Engineer: A tryptophan sits in the middle of this mostly helical site, with an arginine about a turn along the same helix. The target is hemolysin from Cystobacter fuscus, possibly just one domain, and the binder is an 88-residue minibinder.

Target: MRTGDHASCPPPKTGEKVGDFLRRLRGEELKSAPTVTSAQLSLADTLNKKGEAAYHAKKLDEAVSLYLEAIANNPEHGQAYSNLGLAYQKLNRNAEALWANRKAIALASGPNTDTVKASSYFNIARVYENDGLWAEALDSYQSALGHKDHPAYRGGIEKMKQKLGQN

Starting binder: GSRREIERLLAELRGQARTPAQRAAYAKLEAFVSHLLRLASLGVILSPEDKRDFKRTASFLARELREAGVDPRTVDRMEAALKAFISQ

Modelled complex:
């Protein structure tokens, strides 16, 4: 509606989804969102690995910048979101950490789904625990355990139950 | 608030941050603003939950700046601009 010289508009085709109809009105750009090229996928993986190296070298701001660049090249790079969440947590950037871990959970797919979800819920639990939000932390530790068994998740659950007086 | 307004207010706050405490509070704000603007440039849509968290962080950072002695009028404008930007 807001562009082009075309004053009259054909009706939607029978069964056509609204989104596809609107794309057709804009000049037959029936493509989904821009596809990520093979080169962009490879670059995102490289940037994520460089971010991990920066993280282990204690260069947390550099790690964040590299992970964000990985995400710019592949917006569905689940590991980069998970890594970003941990880096933000170490920087005490709690809203950013929660955002990144929620994205990692939402995007988790393939054979590593449970591992990514477990680690992301664990990271969320640590953020809530550091803020003294014991009930939210407990829920997040329990969610992590639901995806993968790990002593840290069980220990977190026990600790939060003690804080909440739930013997 | 618009991106340009937020960037202008950030520059103004940079010029006001003179003591070590003010510079530390400013640095935290700058990092948060940089992240927020980067997400916008990537087209990221925040969930209602993320919006609430980001707004709470904006309020917390504004409070730290006021407590450090940065001009409260400029801080108030920045807090409002950030909350409006996050709500979009």
């Amino acid at each position: 509606m807001r562009t082009g010289d075309h004053a009259s508009c054909p009706p939607p085709k029978t069964g056509e989804k609204v989104g596809d109809f609107l794309r057709r009105l804009r000049g037959e750009e029936l493509k989904s969102a821009p596809t990520v090229t093979s080169a962009q996928l490879s670059l995102a993986d490289t940037l994520n690995k460089k971010g991990e190296a920066a993280y282990h070298a204690k260069k947390l701001d550099e790690a964040v910048s590299l992970y964000l660049e990985a995400i710019a090249n592949n917006p569905e790079h689940g590991q980069a979101y998970s890594n970003l969440g941990l880096a933000y947590q170490k920087l005490n950037r709690n809203a950013e950490a929660l955002w990144a871990n929620r994205k990692a959970i939402a995007l988790a797919s393939g054979p590593n789904t449970d591992t990514v979800k477990a680690s992301s819920y664990f990271n969320i639990a640590r953020v809530y625990e550091n803020d003294g939000l014991w009930a939210e932390a407990l829920d997040s530790y329990q969610s992590a355990l639901g995806h993968k068994d790990h002593p840290a998740y069980r220990g977190g659950i026990e600790k939060m139950k003690q804080k909440l007086g739930q013997n | 608030g618009s991106r340009r307004e937020i960037e202008r207010l950030l520059a103004e706050l940079r010029g006001q941050a003179r003591t070590p405490a003010q510079r530390a509070a400013y640095a935290k704000l700058e990092a948060f603003v940089s992240h927020l603007l980067r997400l916008a440039s990537l087209g990221v849509i925040l969930s209602p939950e993320d919006k609430r968290d980001f707004k709470r962080t904006a309020s917390f950072l504004a409070r730290e700046l006021r407590e450090a002695g940065v001009d409260p009028r400029t801080v108030d404008r920045m807090e409002a601009a950030l909350k409006a930007f996050i709500s979009q």

How do they meet?

Analyst: Nothing here is made or tested in a laboratory; structures and binding effects alike are predictions. That tryptophan is the target's Trp99, contacted by the binder's His35, Leu39, Val44, Asp50 and Phe54. The binder's Glu49, Asp50 and Asp53 form salt bridges with the target's Arg102. Throughout, residues we name below 60 are the binder's, and those above are the target's. Each step is compared with the baseline, the best design so far.

Engineer: Start with leucine in place of Arg38, in helix 2, and arginine in place of Leu46, in the following loop. Is that a predicted upgrade or downgrade for binding?

Analyst: A large downgrade. Arg38 grazes the target's Leu68, Glu69 and Ala72, and Leu46 grazes Trp99; neither replacement holds a steady contact. The binder shifts, bringing His35 against Leu68 but losing Ala31's backbone hydrogen bond to Arg93, Asp50's salt bridge and Phe54's contact with Ala95. Either change could be responsible.

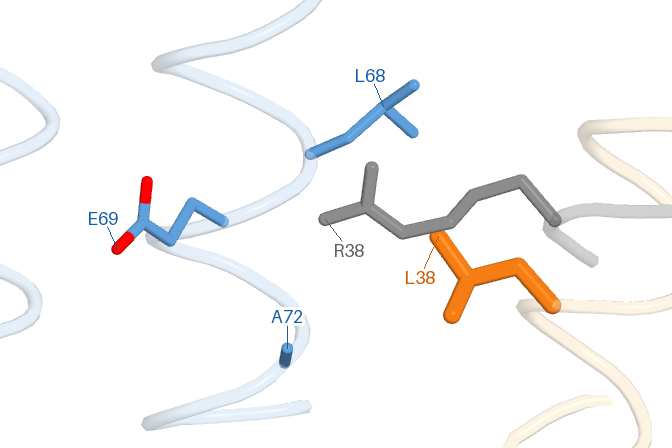
Leucine in place of Arg38 near Leu68, Glu69 and Ala72, with the old side chain gray, the new one orange and target residues blue. Only one of the repeated predictions is pictured each time, with dashes for its possible hydrogen bonds; the text follows the consensus of the predictions, so the two can differ.

Engineer: Does asparagine in place of Asp50, in helix 3, leave predicted affinity intact?

Analyst: No, it drops. Asparagine still lies against Trp99, but the salt bridge to Arg102 becomes a neutral hydrogen bond. Since the side chains are so similar in shape, the negative charge is probably what matters.

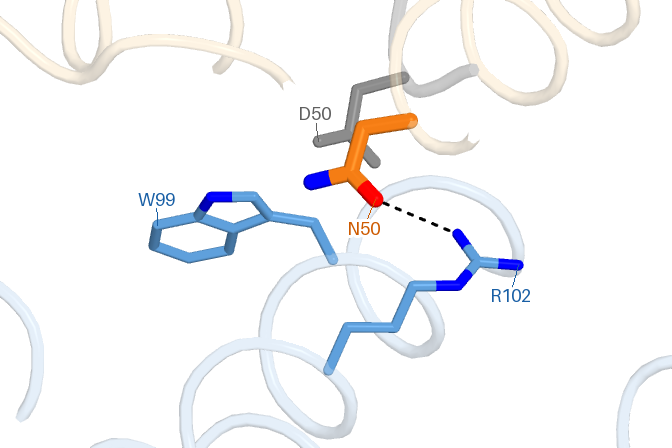
Asparagine in place of Asp50, with the target's Trp99 and Arg102.

Engineer: Is binding preserved with tryptophan in place of Ala31, in helix 2, and isoleucine in place of Phe54, in helix 3?

Analyst: No, predicted binding is greatly reduced, and no reliable arrangement emerges. In the baseline, Ala31's backbone bonds to Arg93, and Phe54 rests against Ala95, Glu96 and Trp99. Added bulk or the missing ring could each explain it.

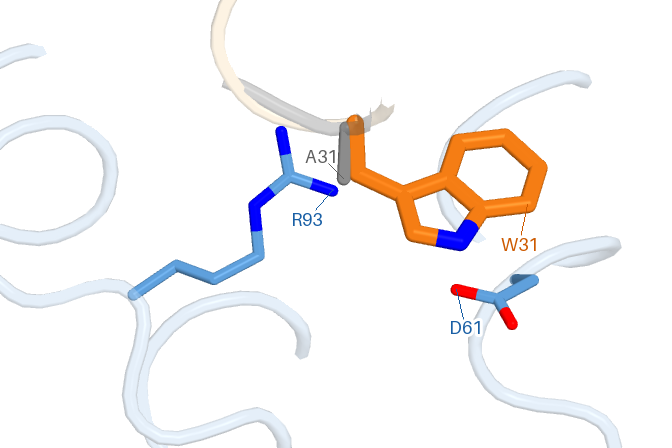
Tryptophan in place of Ala31, overlaid on the earlier pose, with the target's Asp61 and Arg93.

Engineer: Is valine in place of Phe32, in helix 2, an upgrade or a downgrade?

Analyst: Neither; the prediction is a sideways move. Phenylalanine only brushes Arg93 and Glu96, so its ring seems dispensable. Valine's backbone hydrogen-bonds to Glu96, while Glu49 loses its salt bridge. The baseline stands.

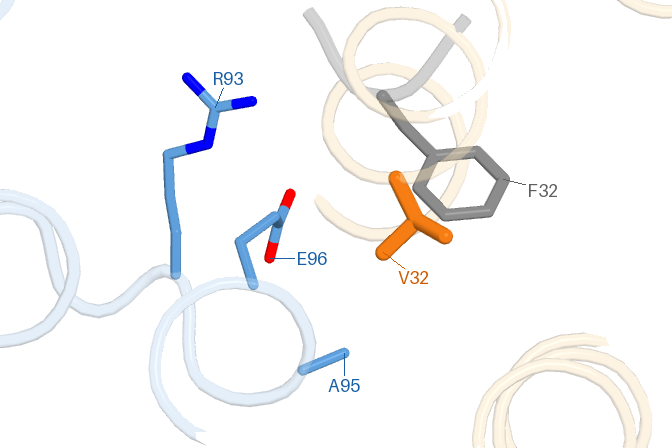
Valine in place of Phe32, with the target's Arg93, Ala95 and Glu96.

Engineer: Do isoleucine in place of Ala31 and proline in place of Asp53, in helix 3, leave affinity intact?

Analyst: Predicted affinity actually increases, and both changes enter the baseline. Ile31 gives up the backbone bond and only skims Arg93. Pro53 loses the Arg102 salt bridge but keeps contact with Ala95 and Leu98, nonpolar neighbours that may suit its ring better than a carboxylate. Elsewhere, Arg38 gains hydrogen bonds to Ser65's side chain and backbone, and Phe54 comes off Trp99. This step can't divide the credit.

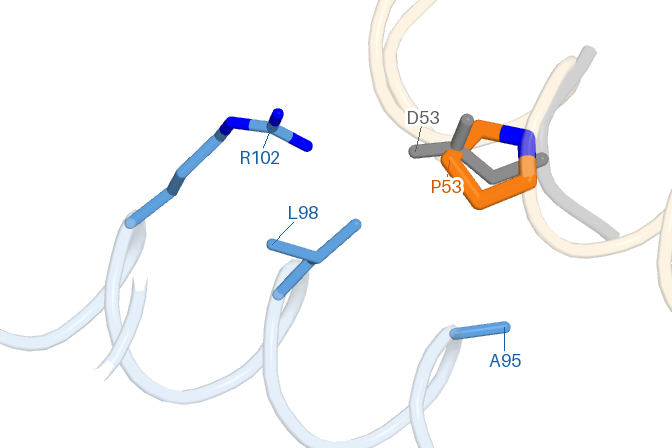
Proline in place of Asp53, with the target's Ala95, Leu98 and Arg102.

Engineer: Is binding preserved with phenylalanine in place of His35, in helix 2?

Analyst: No, it's predicted to be much weaker. Histidine now sits against Tyr88 and Arg93, hydrogen-bonding to the latter. Phenylalanine contacts Tyr88, Glu96 and Trp99, but its ring cannot make that bond. The binder moves: Phe54 regains Trp99, Leu46 loses it, and Glu49's salt bridge breaks. A polar ring may help hold the binder in position.

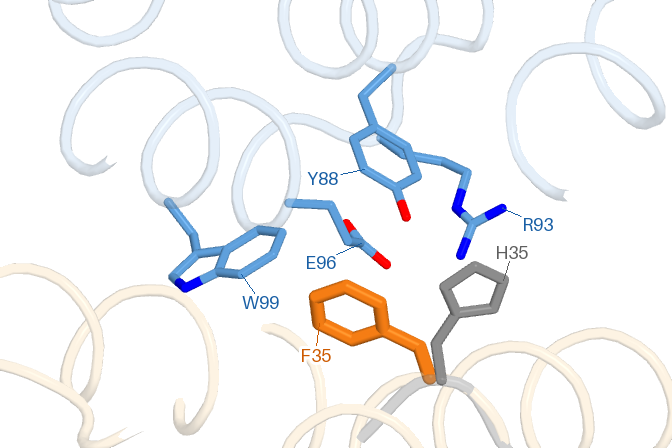
Phenylalanine in place of His35, with the old binder overlaid on the new pose and the target's Tyr88, Arg93, Glu96 and Trp99.

Engineer: What about isoleucine in place of Leu39, also in helix 2: upgrade or downgrade?

Analyst: A predicted upgrade, and the new baseline. Leucine contacts Trp99, while isoleucine reaches Glu96 too. Leu42 trades Leu68 for Ile71 and Trp99, and Phe54 returns to Trp99, although His35 loses its bond to Arg93. Branching nearer the backbone seems to let the surrounding side chains fit more closely around the tryptophan.

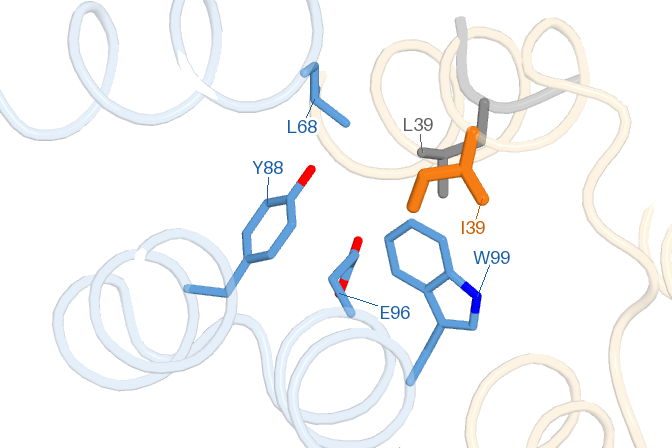
Isoleucine in place of Leu39, with the target's Leu68, Tyr88, Glu96 and Trp99.

Engineer: Do alanine in place of Ile31 and methionine in place of Leu46 leave affinity intact?

Analyst: It's predicted to rise, so both are carried forward. Ile31 by now leans on Arg93; alanine restores the backbone hydrogen bond there. Met46 lies against Trp99 as leucine does, and its flexible chain may follow the ring better. Either could account for the gain.

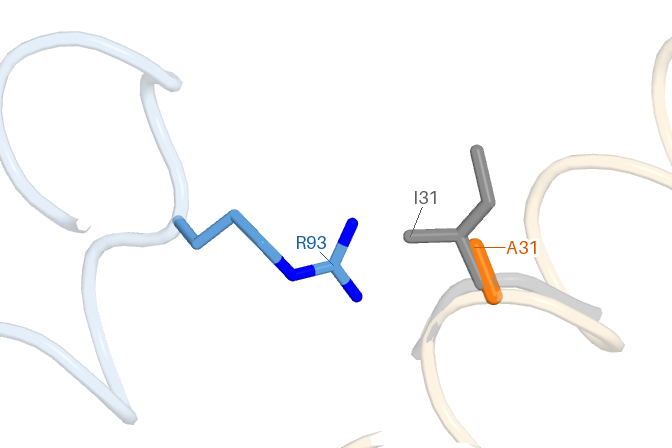
Alanine in place of Ile31, with the target's Arg93.

Engineer: Is binding preserved with alanine in place of Ile39 and methionine in place of Val44, in the loop?

Analyst: No, predicted binding falls steeply, with no dependable placement on the target. Both original residues touch Trp99, and Ile39 also meets Glu96. Alanine may leave a hollow, or methionine may crowd the loop.

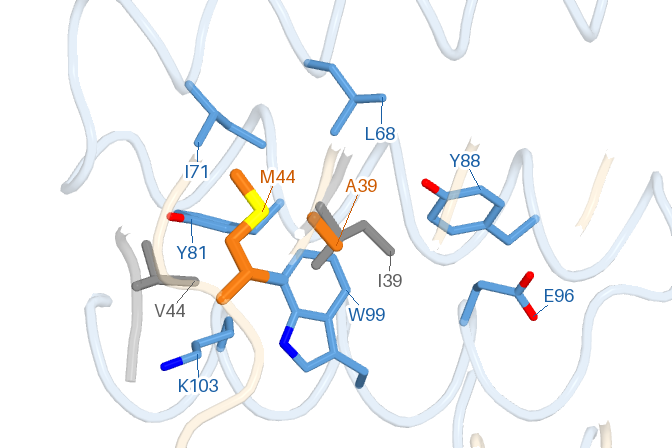
Methionine in place of Val44 and alanine in place of Ile39, with target residues including Tyr81, Glu96 and Trp99.

Engineer: Is phenylalanine in place of Glu49, in helix 3, an upgrade or a downgrade?

Analyst: A large predicted downgrade. Glutamate lies along Arg102 and pairs with its charge, whereas phenylalanine hardly reaches it. Aromatic rings can stack on arginine, but this position appears to need the acid.

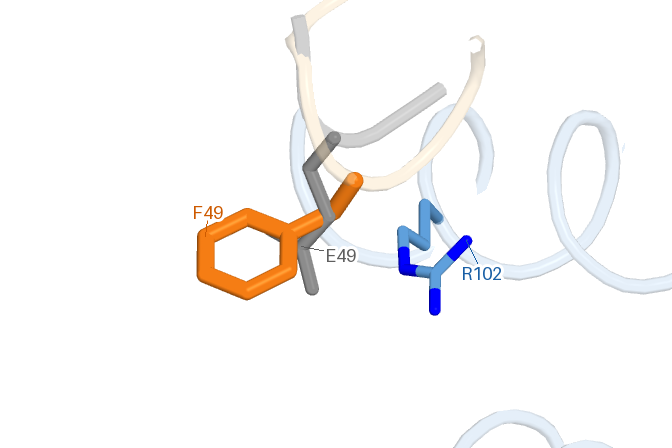
Phenylalanine in place of Glu49, with the target's Arg102.

Engineer: Does phenylalanine in place of Val44 leave affinity intact?

Analyst: No, predicted affinity drops. Phenylalanine keeps valine's contact with Trp99 and adds Tyr81 and Lys103, so the contacts alone don't explain the loss. The loop may accommodate the ring only with strain.

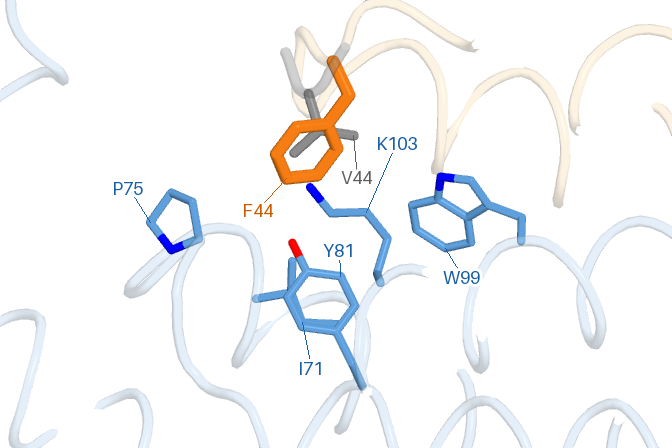
Phenylalanine in place of Val44, with target residues including Tyr81, Trp99 and Lys103.

Engineer: Is binding preserved with proline in place of Leu42, in helix 2, and threonine in place of Ile45, in the loop?

Analyst: No, it's sharply reduced in the prediction, and the complex becomes uncertain. Leu42 spans Ile71, Ala72 and Trp99, while Ile45 merely grazes Lys103. Proline could disturb the helix and remove that packing, which makes it the likelier cause, though the changes come together.

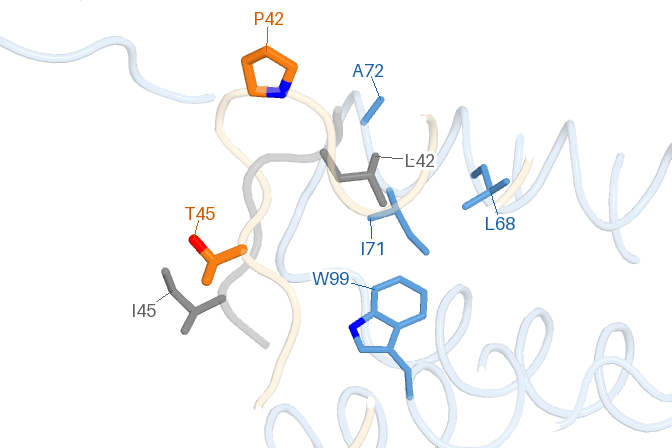
Proline in place of Leu42 and threonine in place of Ile45, overlaid on the earlier pose, with the target's Leu68, Ile71, Ala72 and Trp99.

Engineer: And phenylalanine in place of Leu42, upgrade or downgrade?

Analyst: A large downgrade, as modelled. The ring keeps leucine's partners and adds Leu68, but the binder shifts and Arg38 loses its bond to Ser65's backbone. The extra bulk probably pushes the helix out of position.

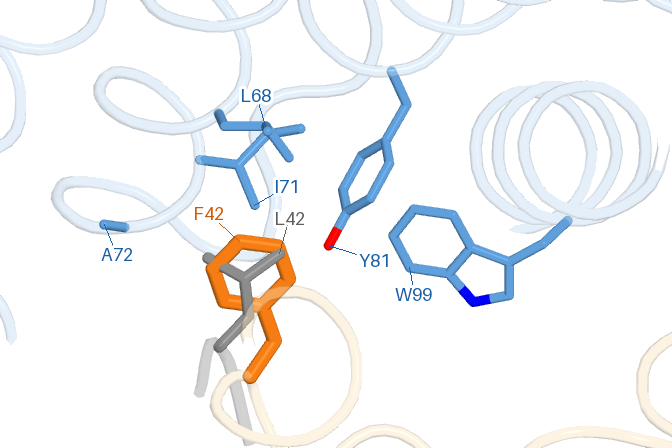
Phenylalanine in place of Leu42, with the target's Leu68, Ile71, Ala72, Tyr81 and Trp99.

Engineer: Do valine in place of Ala31 and leucine in place of Phe54 leave affinity intact?

Analyst: No, computed affinity drops a long way, and no convincing complex forms. Ala31's bond to Arg93 and Phe54's fit against Ala95, Glu96 and Trp99 are both at stake. Since an earlier baseline accommodates isoleucine at 31, I suspect the lost ring, but that is an inference.

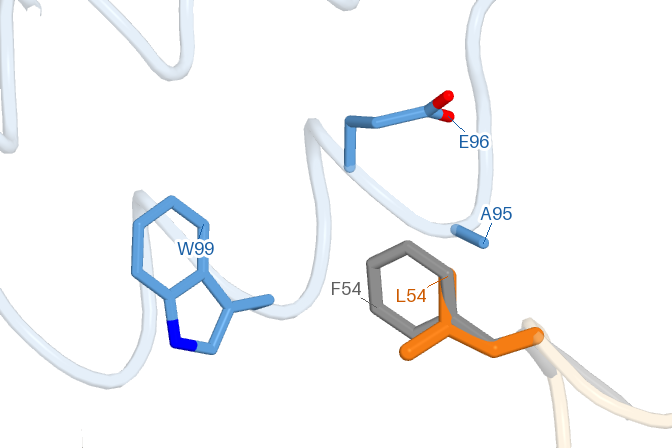
Leucine in place of Phe54, overlaid on the earlier pose, with the target's Ala95, Glu96 and Trp99.

Engineer: Is binding preserved with glutamate in place of Arg38 and tryptophan in place of Phe54?

Analyst: No, it's predicted to be far weaker, and the binder's position is unresolved. Arg38 bonds to Ser65 and rests on Leu68; glutamate is shorter and reverses the charge near the target's Glu69. Tryptophan may also be too large for Phe54's space. We can't separate the effects.

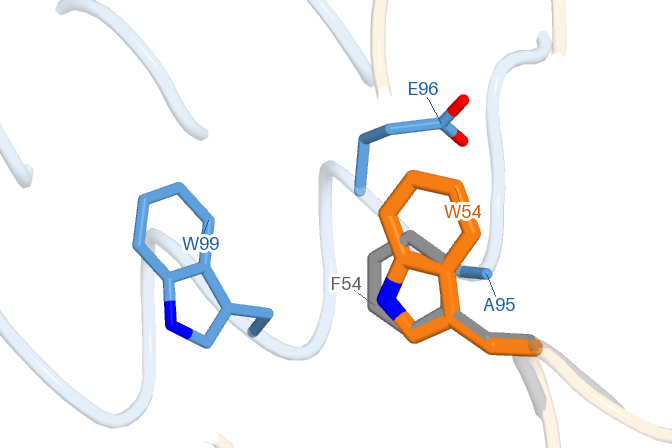
Tryptophan in place of Phe54, overlaid on the earlier pose, with the target's Ala95, Glu96 and Trp99.

Engineer: Is glutamine in place of Leu42 an upgrade or a downgrade?

Analyst: A large predicted downgrade, without a trustworthy bound structure. Glutamine is close to leucine in size, but its polar amide is probably a poor match for Ile71, Ala72 and Trp99. Together with phenylalanine's result, that suggests both size and hydrophobicity matter here.

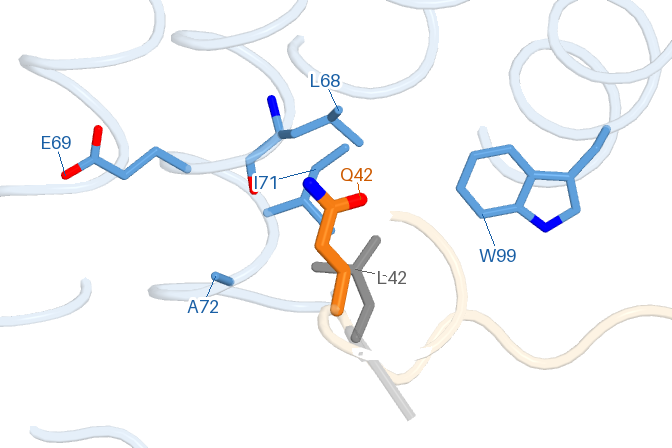
Glutamine in place of Leu42, overlaid on the earlier pose, with target residues including Ile71, Ala72 and Trp99.

Engineer: Which design comes out best overall?

Analyst: The one with isoleucine in place of Leu39, methionine in place of Leu46 and proline in place of Asp53, with Ala31 restored. It is predicted to bind far better than the start, and its interface is modelled confidently.

Final binder: GSRREIERLLAELRGQARTPAQRAAYAKLEAFVSHLLRIASLGVIMSPEDKRPFKRTASFLARELREAGVDPRTVDRMEAALKAFISQ

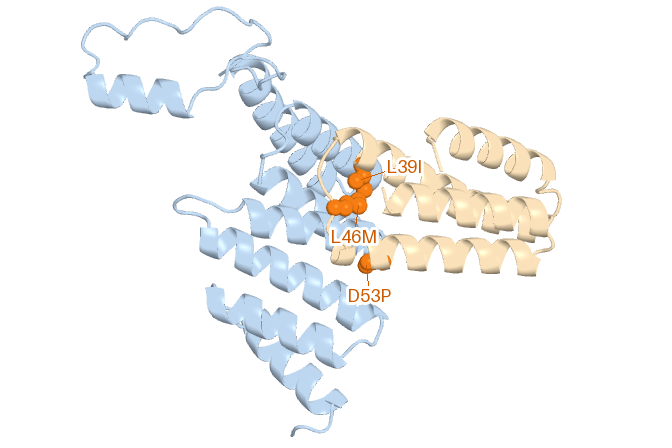
The whole final complex, with the target pale blue, the binder pale orange and side chains that differ from the start as orange spheres.

Engineer: So what does this target want from a binder?

Analyst: The predictions favor a close-fitting hydrophobic cluster around the target's Trp99: isoleucine at 39, leucine at 42, compact valine at 44, methionine at 46 and phenylalanine at 54. They favor acids at 49 and 50 facing Arg102, and histidine at 35 beside Tyr88. Arg38 bonding to Ser65, Ala31 bonding through its backbone to Arg93, and Pro53 against Ala95 and Leu98 complete the interface, though changes at those positions, like those at 46 and 54, only ever come in pairs.

They argue against removing the charge at 49 or 50, phenylalanine at 35, 42 or 44, and a polar residue at 42. Touching more of this target is no gain in the predictions when the side chain fits poorly.